# A nanobody against ribosomal protein bS20

The target was bS20, a protein of the small ribosomal subunit, from the Bacteroidota/Chlorobiota group.

Target sequence: MPQHVSAEKRVRQTARRRARNRFNKVMMRNALKAVNTAATKDELAENIRQATRILDRLATKGLIHKNFAANRKSKMAHKLAAMAA

Starting nanobody: QVQLVESGGALVQPGGSLRLSCAASGFTLIPAVMRWYRQAPGKEREWVAGMFVFSGAASYEDSVKGRFTISRDDARNTVYLQMNSLKPEDTAVYYCNVIPYPVYWGQGTQVTVSS

Here is the predicted structure of the unmutated complex.
Amino acid sequence: MPQHVSAEKRVRQTARRRARNRFNKVMMRNALKAVNTAATKDELAENIRQATRILDRLATKGLIHKNFAANRKSKMAHKLAAMAA
Amino acid sequence: QVQLVESGGALVQPGGSLRLSCAASGFTLIPAVMRWYRQAPGKEREWVAGMFVFSGAASYEDSVKGRFTISRDDARNTVYLQMNSLKPEDTAVYYCNVIPYPVYWGQGTQVTVSS
Repeated sequence: MPQHVSAEKRVRQTARRRARNRFNKVMMRNALKAVNTAATKDELAENIRQATRILDRLATKGLIHKNFAANRKSKMAHKLAAMAA
Repeated sequence: QVQLVESGGALVQPGGSLRLSCAASGFTLIPAVMRWYRQAPGKEREWVAGMFVFSGAASYEDSVKGRFTISRDDARNTVYLQMNSLKPEDTAVYYCNVIPYPVYWGQGTQVTVSS
């Protein structure tokens, strides 16, 4: 485990990590936006599948809490059920 | 200002093929999701196809699966819809749409499939 990471190296590592985390969260936000703007049940079902993959991936990476991912998946499932064929 | 311009619509016979294009401009951000919709006279606009840009994952409405293919040109901010085995039921005005800018729509391009 590194004991002597220089301040300059630590700044660069933090910046890269923050940029990756922002990118992943933007990807998640846009997937959720696609769910929220879906016009048909078919579109909604496919967008939920993609958003679920992203939510599960980010929860596994620890970028979002498992409860946040579960809550969003539950909300999306209710939205799909309410948009009956 | 974001602009979307659809093109490539035409009159074709059943069984024919068309490739639709959507030229996008005015973006300062890379689109995340690219989508195609269609609207037949007297009907609501319906989803046809979508693509998540970063994963390349494409999805399609059931009635067009196997016949339509969504794709993009990374360099030109252009989305395509290759339509094969066209049926009269595919007759509609076709629109493209992008996330994160879902409120922007072009004028669409008319596809007519008739004998």

The site was mostly helical, running from target F23 and M27 past A34 to an acidic patch at D42, E43 and E46, and on to Q50. Numbering is sequential along each chain and follows no antibody scheme. All structures and binding outcomes here were predicted, and none was measured. Each step was built on and compared with the incumbent, the best design up to then.

## CDR2 and its neighbors

The first step was F54->Y/A57->G in CDR2, where F54 packed on target F23 and M27, and A57 grazed target Q50. The variant was predicted to be far better able to bind and became the incumbent. Both positions kept their partners, while binder I30 gained contact with target F23, and binder P31 with F23 and V26. CDR1 may have settled closer to this hydrophobic patch, though neither replacement could be credited alone.

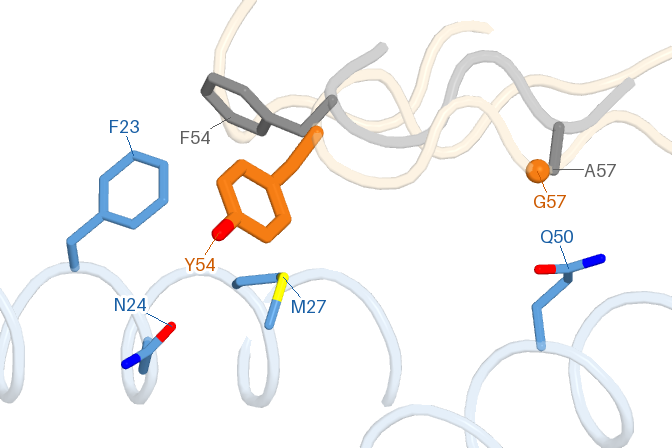
F54->Y/A57->G near target F23, M27 and Q50, with old side chains gray, new ones orange and target residues blue. Dashes in these pictures mark polar contacts in a single prediction; the text goes by what most predictions agree on, which may be fewer bonds.

F52->H/I99->V changed CDR2's F52, which lay on target A31, Q50 and I54, and CDR3's I99, which lay on target N30, K33 and A34. The computed effect on binding was unfavorable, and the incumbent stayed. Histidine hydrogen-bonded to target N47 but left A31 and I54, and valine fell short of A34. The new bond probably did not repay the lost nonpolar packing.

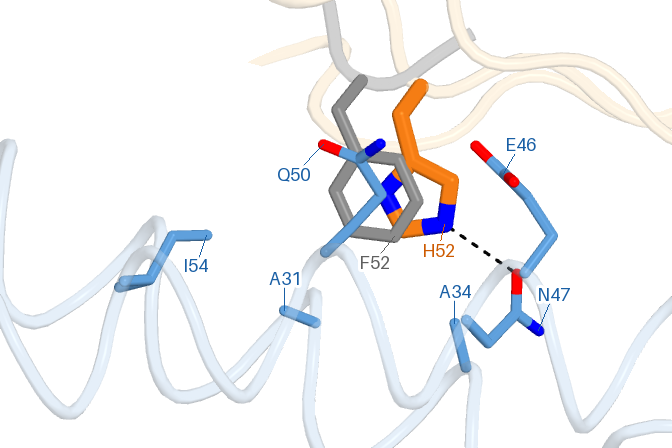
F52->H beside target A31, N47, Q50 and I54.

R35->V/F52->S replaced the same phenylalanine and a CDR1 arginine that hydrogen-bonded to target T37 and formed a salt bridge with target E43. Modelled association deteriorated sharply, and the pair was dropped. No reliable pose emerged, plausibly because valine cannot pair with a carboxylate and serine cannot cover a ring's footprint.

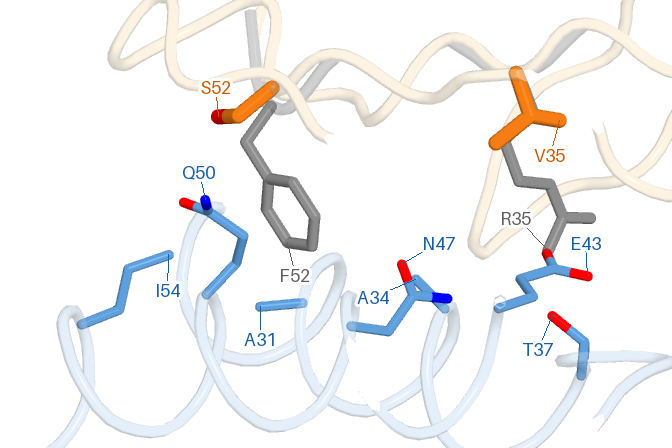
R35->V/F52->S laid onto the incumbent's pose, near target A31, T37, E43 and Q50.

Y54->L/P100->I altered the tyrosine on target F23 and M27 and a CDR3 proline with a backbone hydrogen bond to target K33. It was a predicted loss for binding and was set aside. Leucine kept both partners, but isoleucine lost the bond and only brushed target N30. Proline's rigidity may have helped position that backbone.

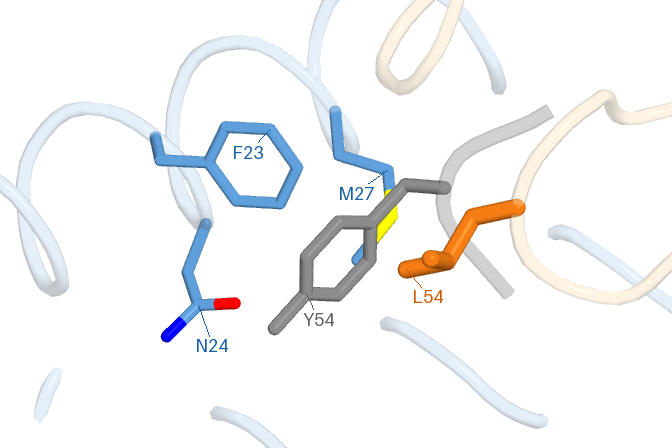
Y54->L beside target F23 and M27.

F52->R/P100->L revisited the ring on target A31, Q50 and I54 and the proline bonded to target K33. It greatly weakened predicted binding and was not kept. The complex could not be placed with confidence; a charge on partly nonpolar surface or a looser CDR3 could have been responsible.

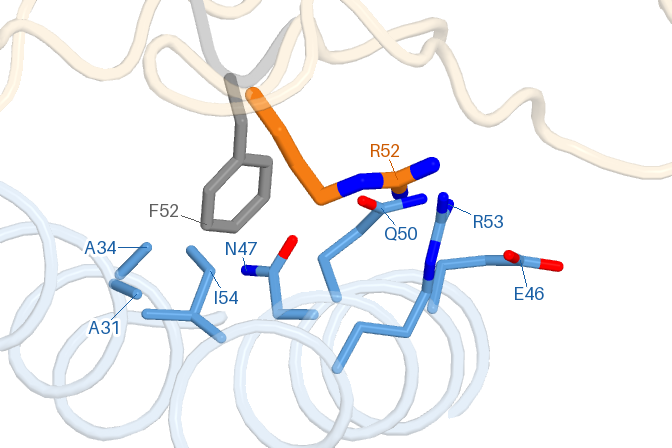
F52->R laid onto the incumbent's pose, near target A31, Q50 and I54.

## The helix face from F23 to A34

In G57->T/I99->T, the glycine had skimmed target Q50 and the isoleucine had covered target N30, K33 and A34. The variant was expected to bind less well and was discarded. T57 packed on Q50, but T99 retained only K33, suggesting that a short, polar side chain covered this stretch poorly.

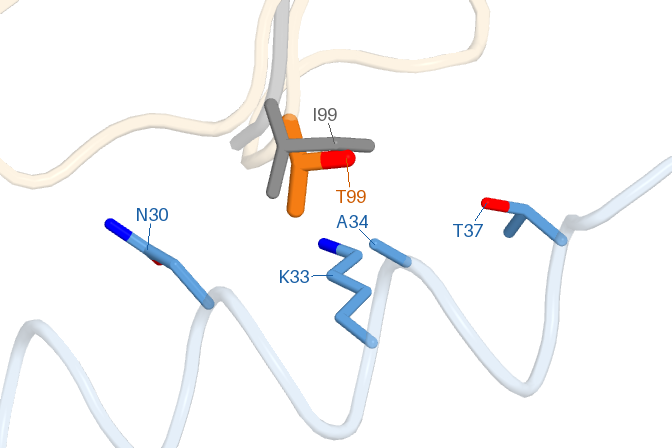
I99->T beside target N30, K33 and A34.

A32->H/V33->L enlarged two CDR1 residues: A32 had just reached target N30, and V33 had rested on target N30 and A34. The predicted effect was strongly unfavorable, leaving the incumbent in place. No dependable pose was found, perhaps because there was little room against the helix.

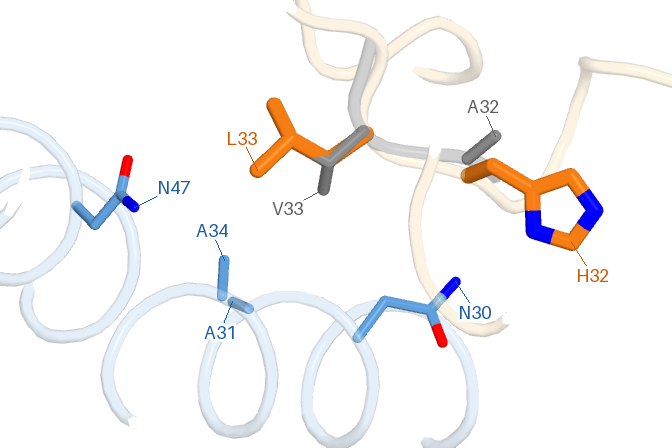
A32->H/V33->L near target N30, A31 and A34.

Y54->S/I99->K removed the ring on target F23 and M27 and the isoleucine on target N30, K33 and A34. Association seemed far poorer in the model, and the pair was rejected. The pose was uncertain. Serine offers little hydrophobic surface, and lysine would probably have faced the like charge of K33.

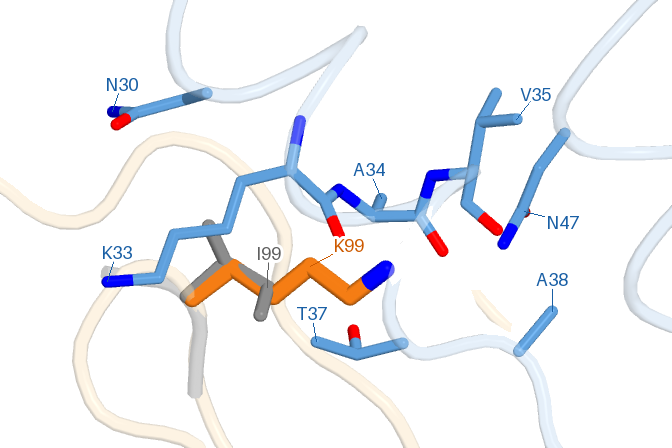
I99->K laid onto the incumbent's pose, near target N30, K33 and A34.

F52->N/Y54->R exchanged the CDR2 rings that covered target A31, Q50 and I54 and target F23 and M27, respectively. This was a large computed loss and went no further. No convincing complex formed, consistent with these surfaces preferring nonpolar partners.

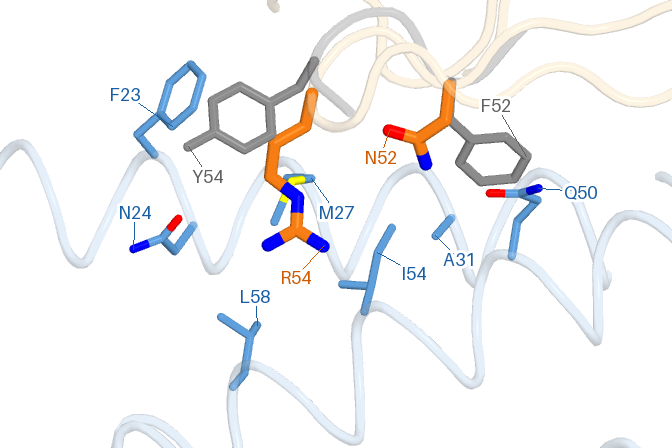
F52->N/Y54->R laid onto the incumbent's pose, near target F23, M27, A31 and Q50.

P31->V/I99->L came next. Binder P31 packed on target F23, V26 and M27 with a backbone hydrogen bond to N30, while I99 lay on target N30, K33 and A34. The pair strengthened predicted binding and became the incumbent. Valine kept proline's contacts, and leucine held K33 and A34. Binder R35 gained a hydrogen bond to the backbone of target A34, binder S55 gained one to target Q50, and binder F52 reached target N47. A small reseating may have outweighed the loss of framework Y37's contacts with target E43.

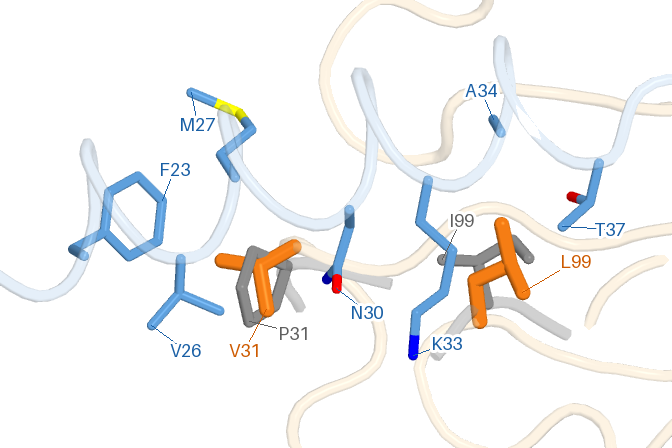
P31->V/I99->L along target F23, V26, M27, N30, K33 and A34.

## CDR1 and its partners

V31->P/M34->L restored proline in place of the valine on target F23, V26, M27 and N30, and changed a binder methionine with no steady target contact. The variant was predicted to be much less able to bind and was dropped. Proline made the same contacts, but binder R35 lost its bond to target A34, and framework K65 its salt bridge to target D42. The contacts did not readily explain so large a fall.

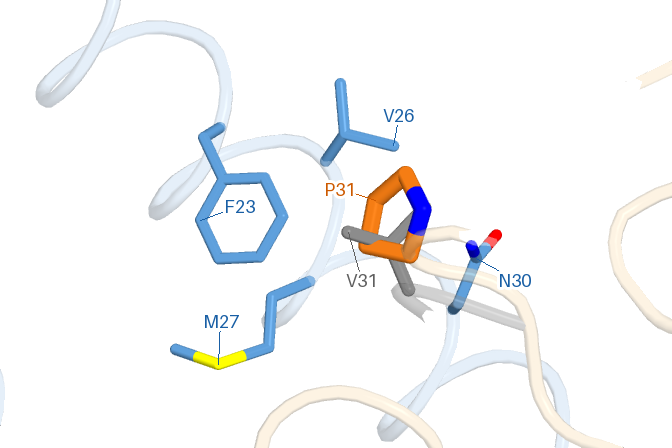
V31->P beside target F23, V26, M27 and N30.

I30->G/V31->P paired that reversal with removal of a side chain resting on target F23. Its modelled effect was unfavorable, so the incumbent stood. Glycine scarcely reached F23, and the hydrogen bonds from binder R35 to target A34 and binder S55 to target Q50 disappeared. Thinner hydrophobic cover probably contributed.

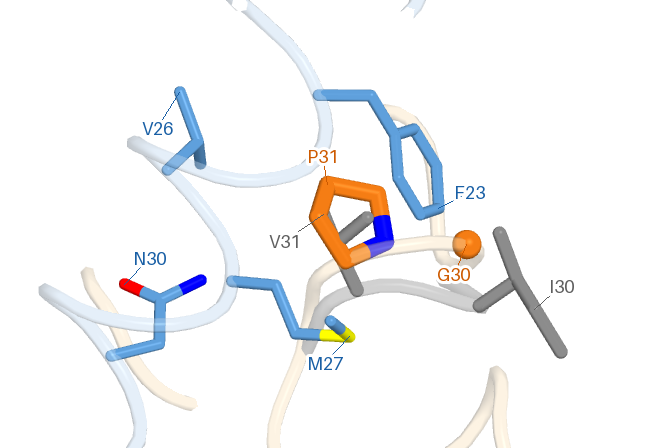
I30->G/V31->P near target F23, V26, M27 and N30.

V31->P/Y54->G changed two residues that shared target F23 and M27. Predicted association deteriorated severely, and neither was retained. The pose shifted, leaving proline barely on target N30 and glycine barely on M27. Since proline had packed well alongside Y54, the missing ring was the likelier cause.

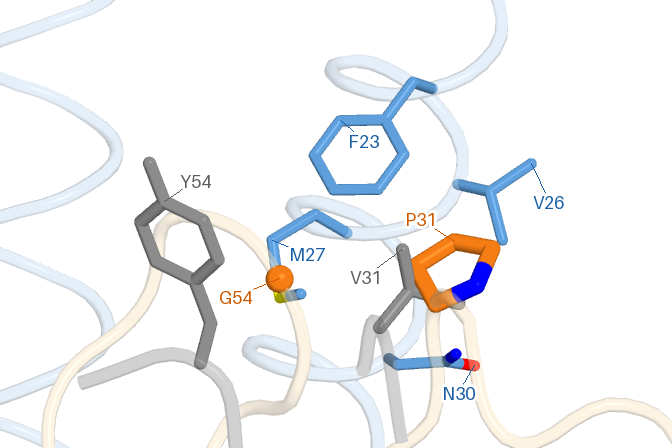
V31->P/Y54->G near target F23, V26, M27 and N30.

V31->Y/L99->K replaced the valine on target F23, V26 and M27 and the leucine on target K33 and A34. It was a heavy predicted loss and was discarded. No trustworthy pose remained; tyrosine may have crowded the helix, or lysine may have been repelled by K33.

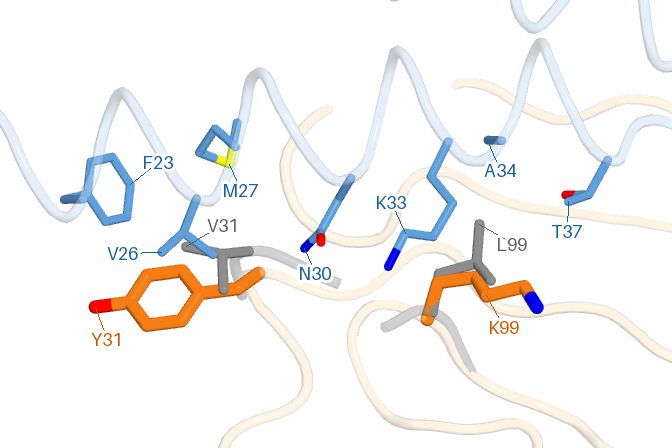
V31->Y/L99->K along target F23, V26, M27, K33 and A34.

## The acidic patch and the helix beside it

R35->K/F52->D altered the arginine bonded to target A34, T37 and E43 and the ring on target A31, N47 and Q50. It weakened computed binding greatly and was rejected. The pose was unresolved. Lysine kept the charge but lacked arginine's broad hydrogen-bonding group, while aspartate would have brought negative charge toward an acidic region; either could have mattered.

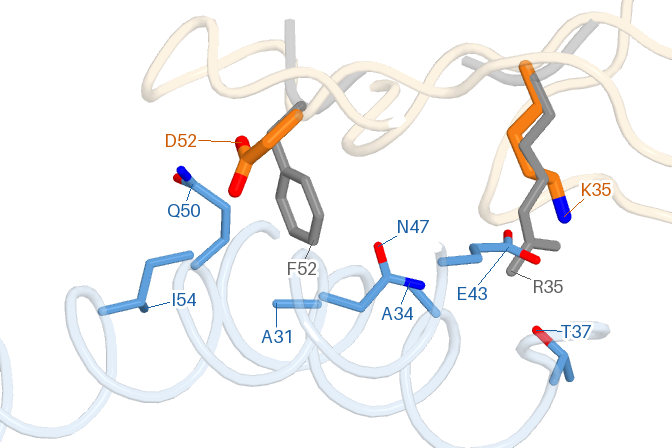
R35->K/F52->D laid onto the incumbent's pose, near target A31, T37, E43 and Q50.

R35->L/G57->D changed that arginine again, along with a glycine that brushed target E46 and Q50. The variant was expected to bind far less well and was not adopted. It had no credible pose. Leucine could not form the salt bridge to target E43, and aspartate may have been repelled by E46.

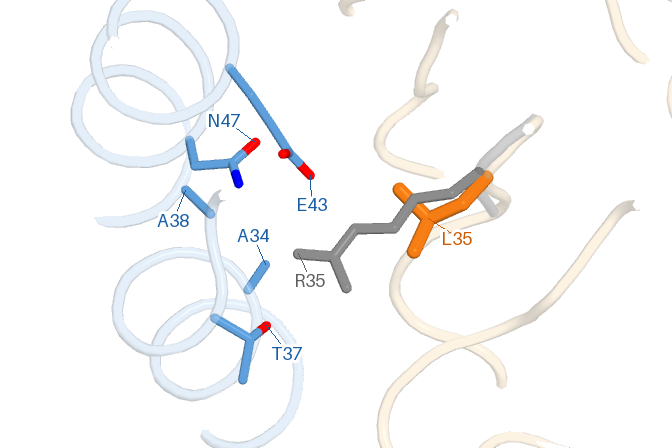
R35->L laid onto the incumbent's pose, near target A34, T37 and E43.

V31->T/L99->I made conservative changes to the valine on target F23, V26 and M27 and the leucine on target K33 and A34. The predicted effect was unfavorable, and the incumbent remained. Isoleucine regained target N30, but threonine lost M27, and binder R35 lost its bond to A34. A hydroxyl probably suited the hydrophobic patch less than a methyl.

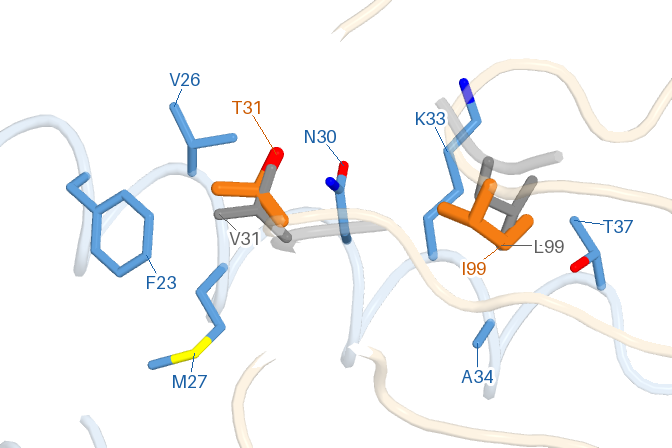
V31->T/L99->I along target F23, V26, M27, N30, K33 and A34.

S59->K/L99->K replaced a CDR2 serine on target E46 and the leucine on target K33 and A34. Modelled association fell steeply, and the pair was dropped. No pose was well defined. K59 might have complemented E46, but every variant carrying K99 had fared very badly, pointing to repulsion from K33.

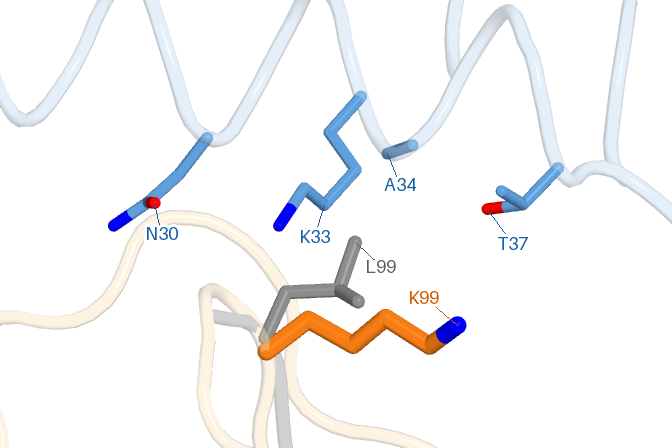
L99->K laid onto the incumbent's pose, near target N30, K33 and A34.

## The resulting interface

The best design carried P31->V/F54->Y/A57->G/I99->L. It was predicted to bind far better than the start, with moderate confidence in its interface.

Final sequence: QVQLVESGGALVQPGGSLRLSCAASGFTLIVAVMRWYRQAPGKEREWVAGMFVYSGGASYEDSVKGRFTISRDDARNTVYLQMNSLKPEDTAVYYCNVLPYPVYWGQGTQVTVSS

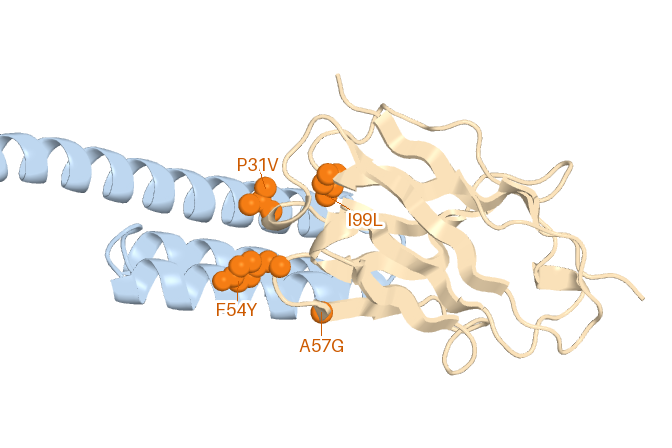
The final complex, with the target pale blue, the binder pale orange and side chains differing from the start as orange spheres.

Because replacements always came in pairs, preferences at single positions remained inferences. The predictions favored nonpolar cover for target F23, V26 and M27, supplied by binder I30, V31 and the aromatic Y54. They favored phenylalanine at binder 52 against target A31, N47 and Q50, leucine at binder 99 against target K33 and A34, and proline at binder 100. Binder R35 provided the polar anchor, reaching target A34, T37 and E43, supported by binder S55 on target Q50 and binder K65 on target D42.

The predictions argued against added bulk at binder 32 and 33, small or polar substitutes for the rings at 52 and 54, and giving up R35. They also disfavored placing like charges together, such as lysine beside target K33 or aspartate near the acidic patch.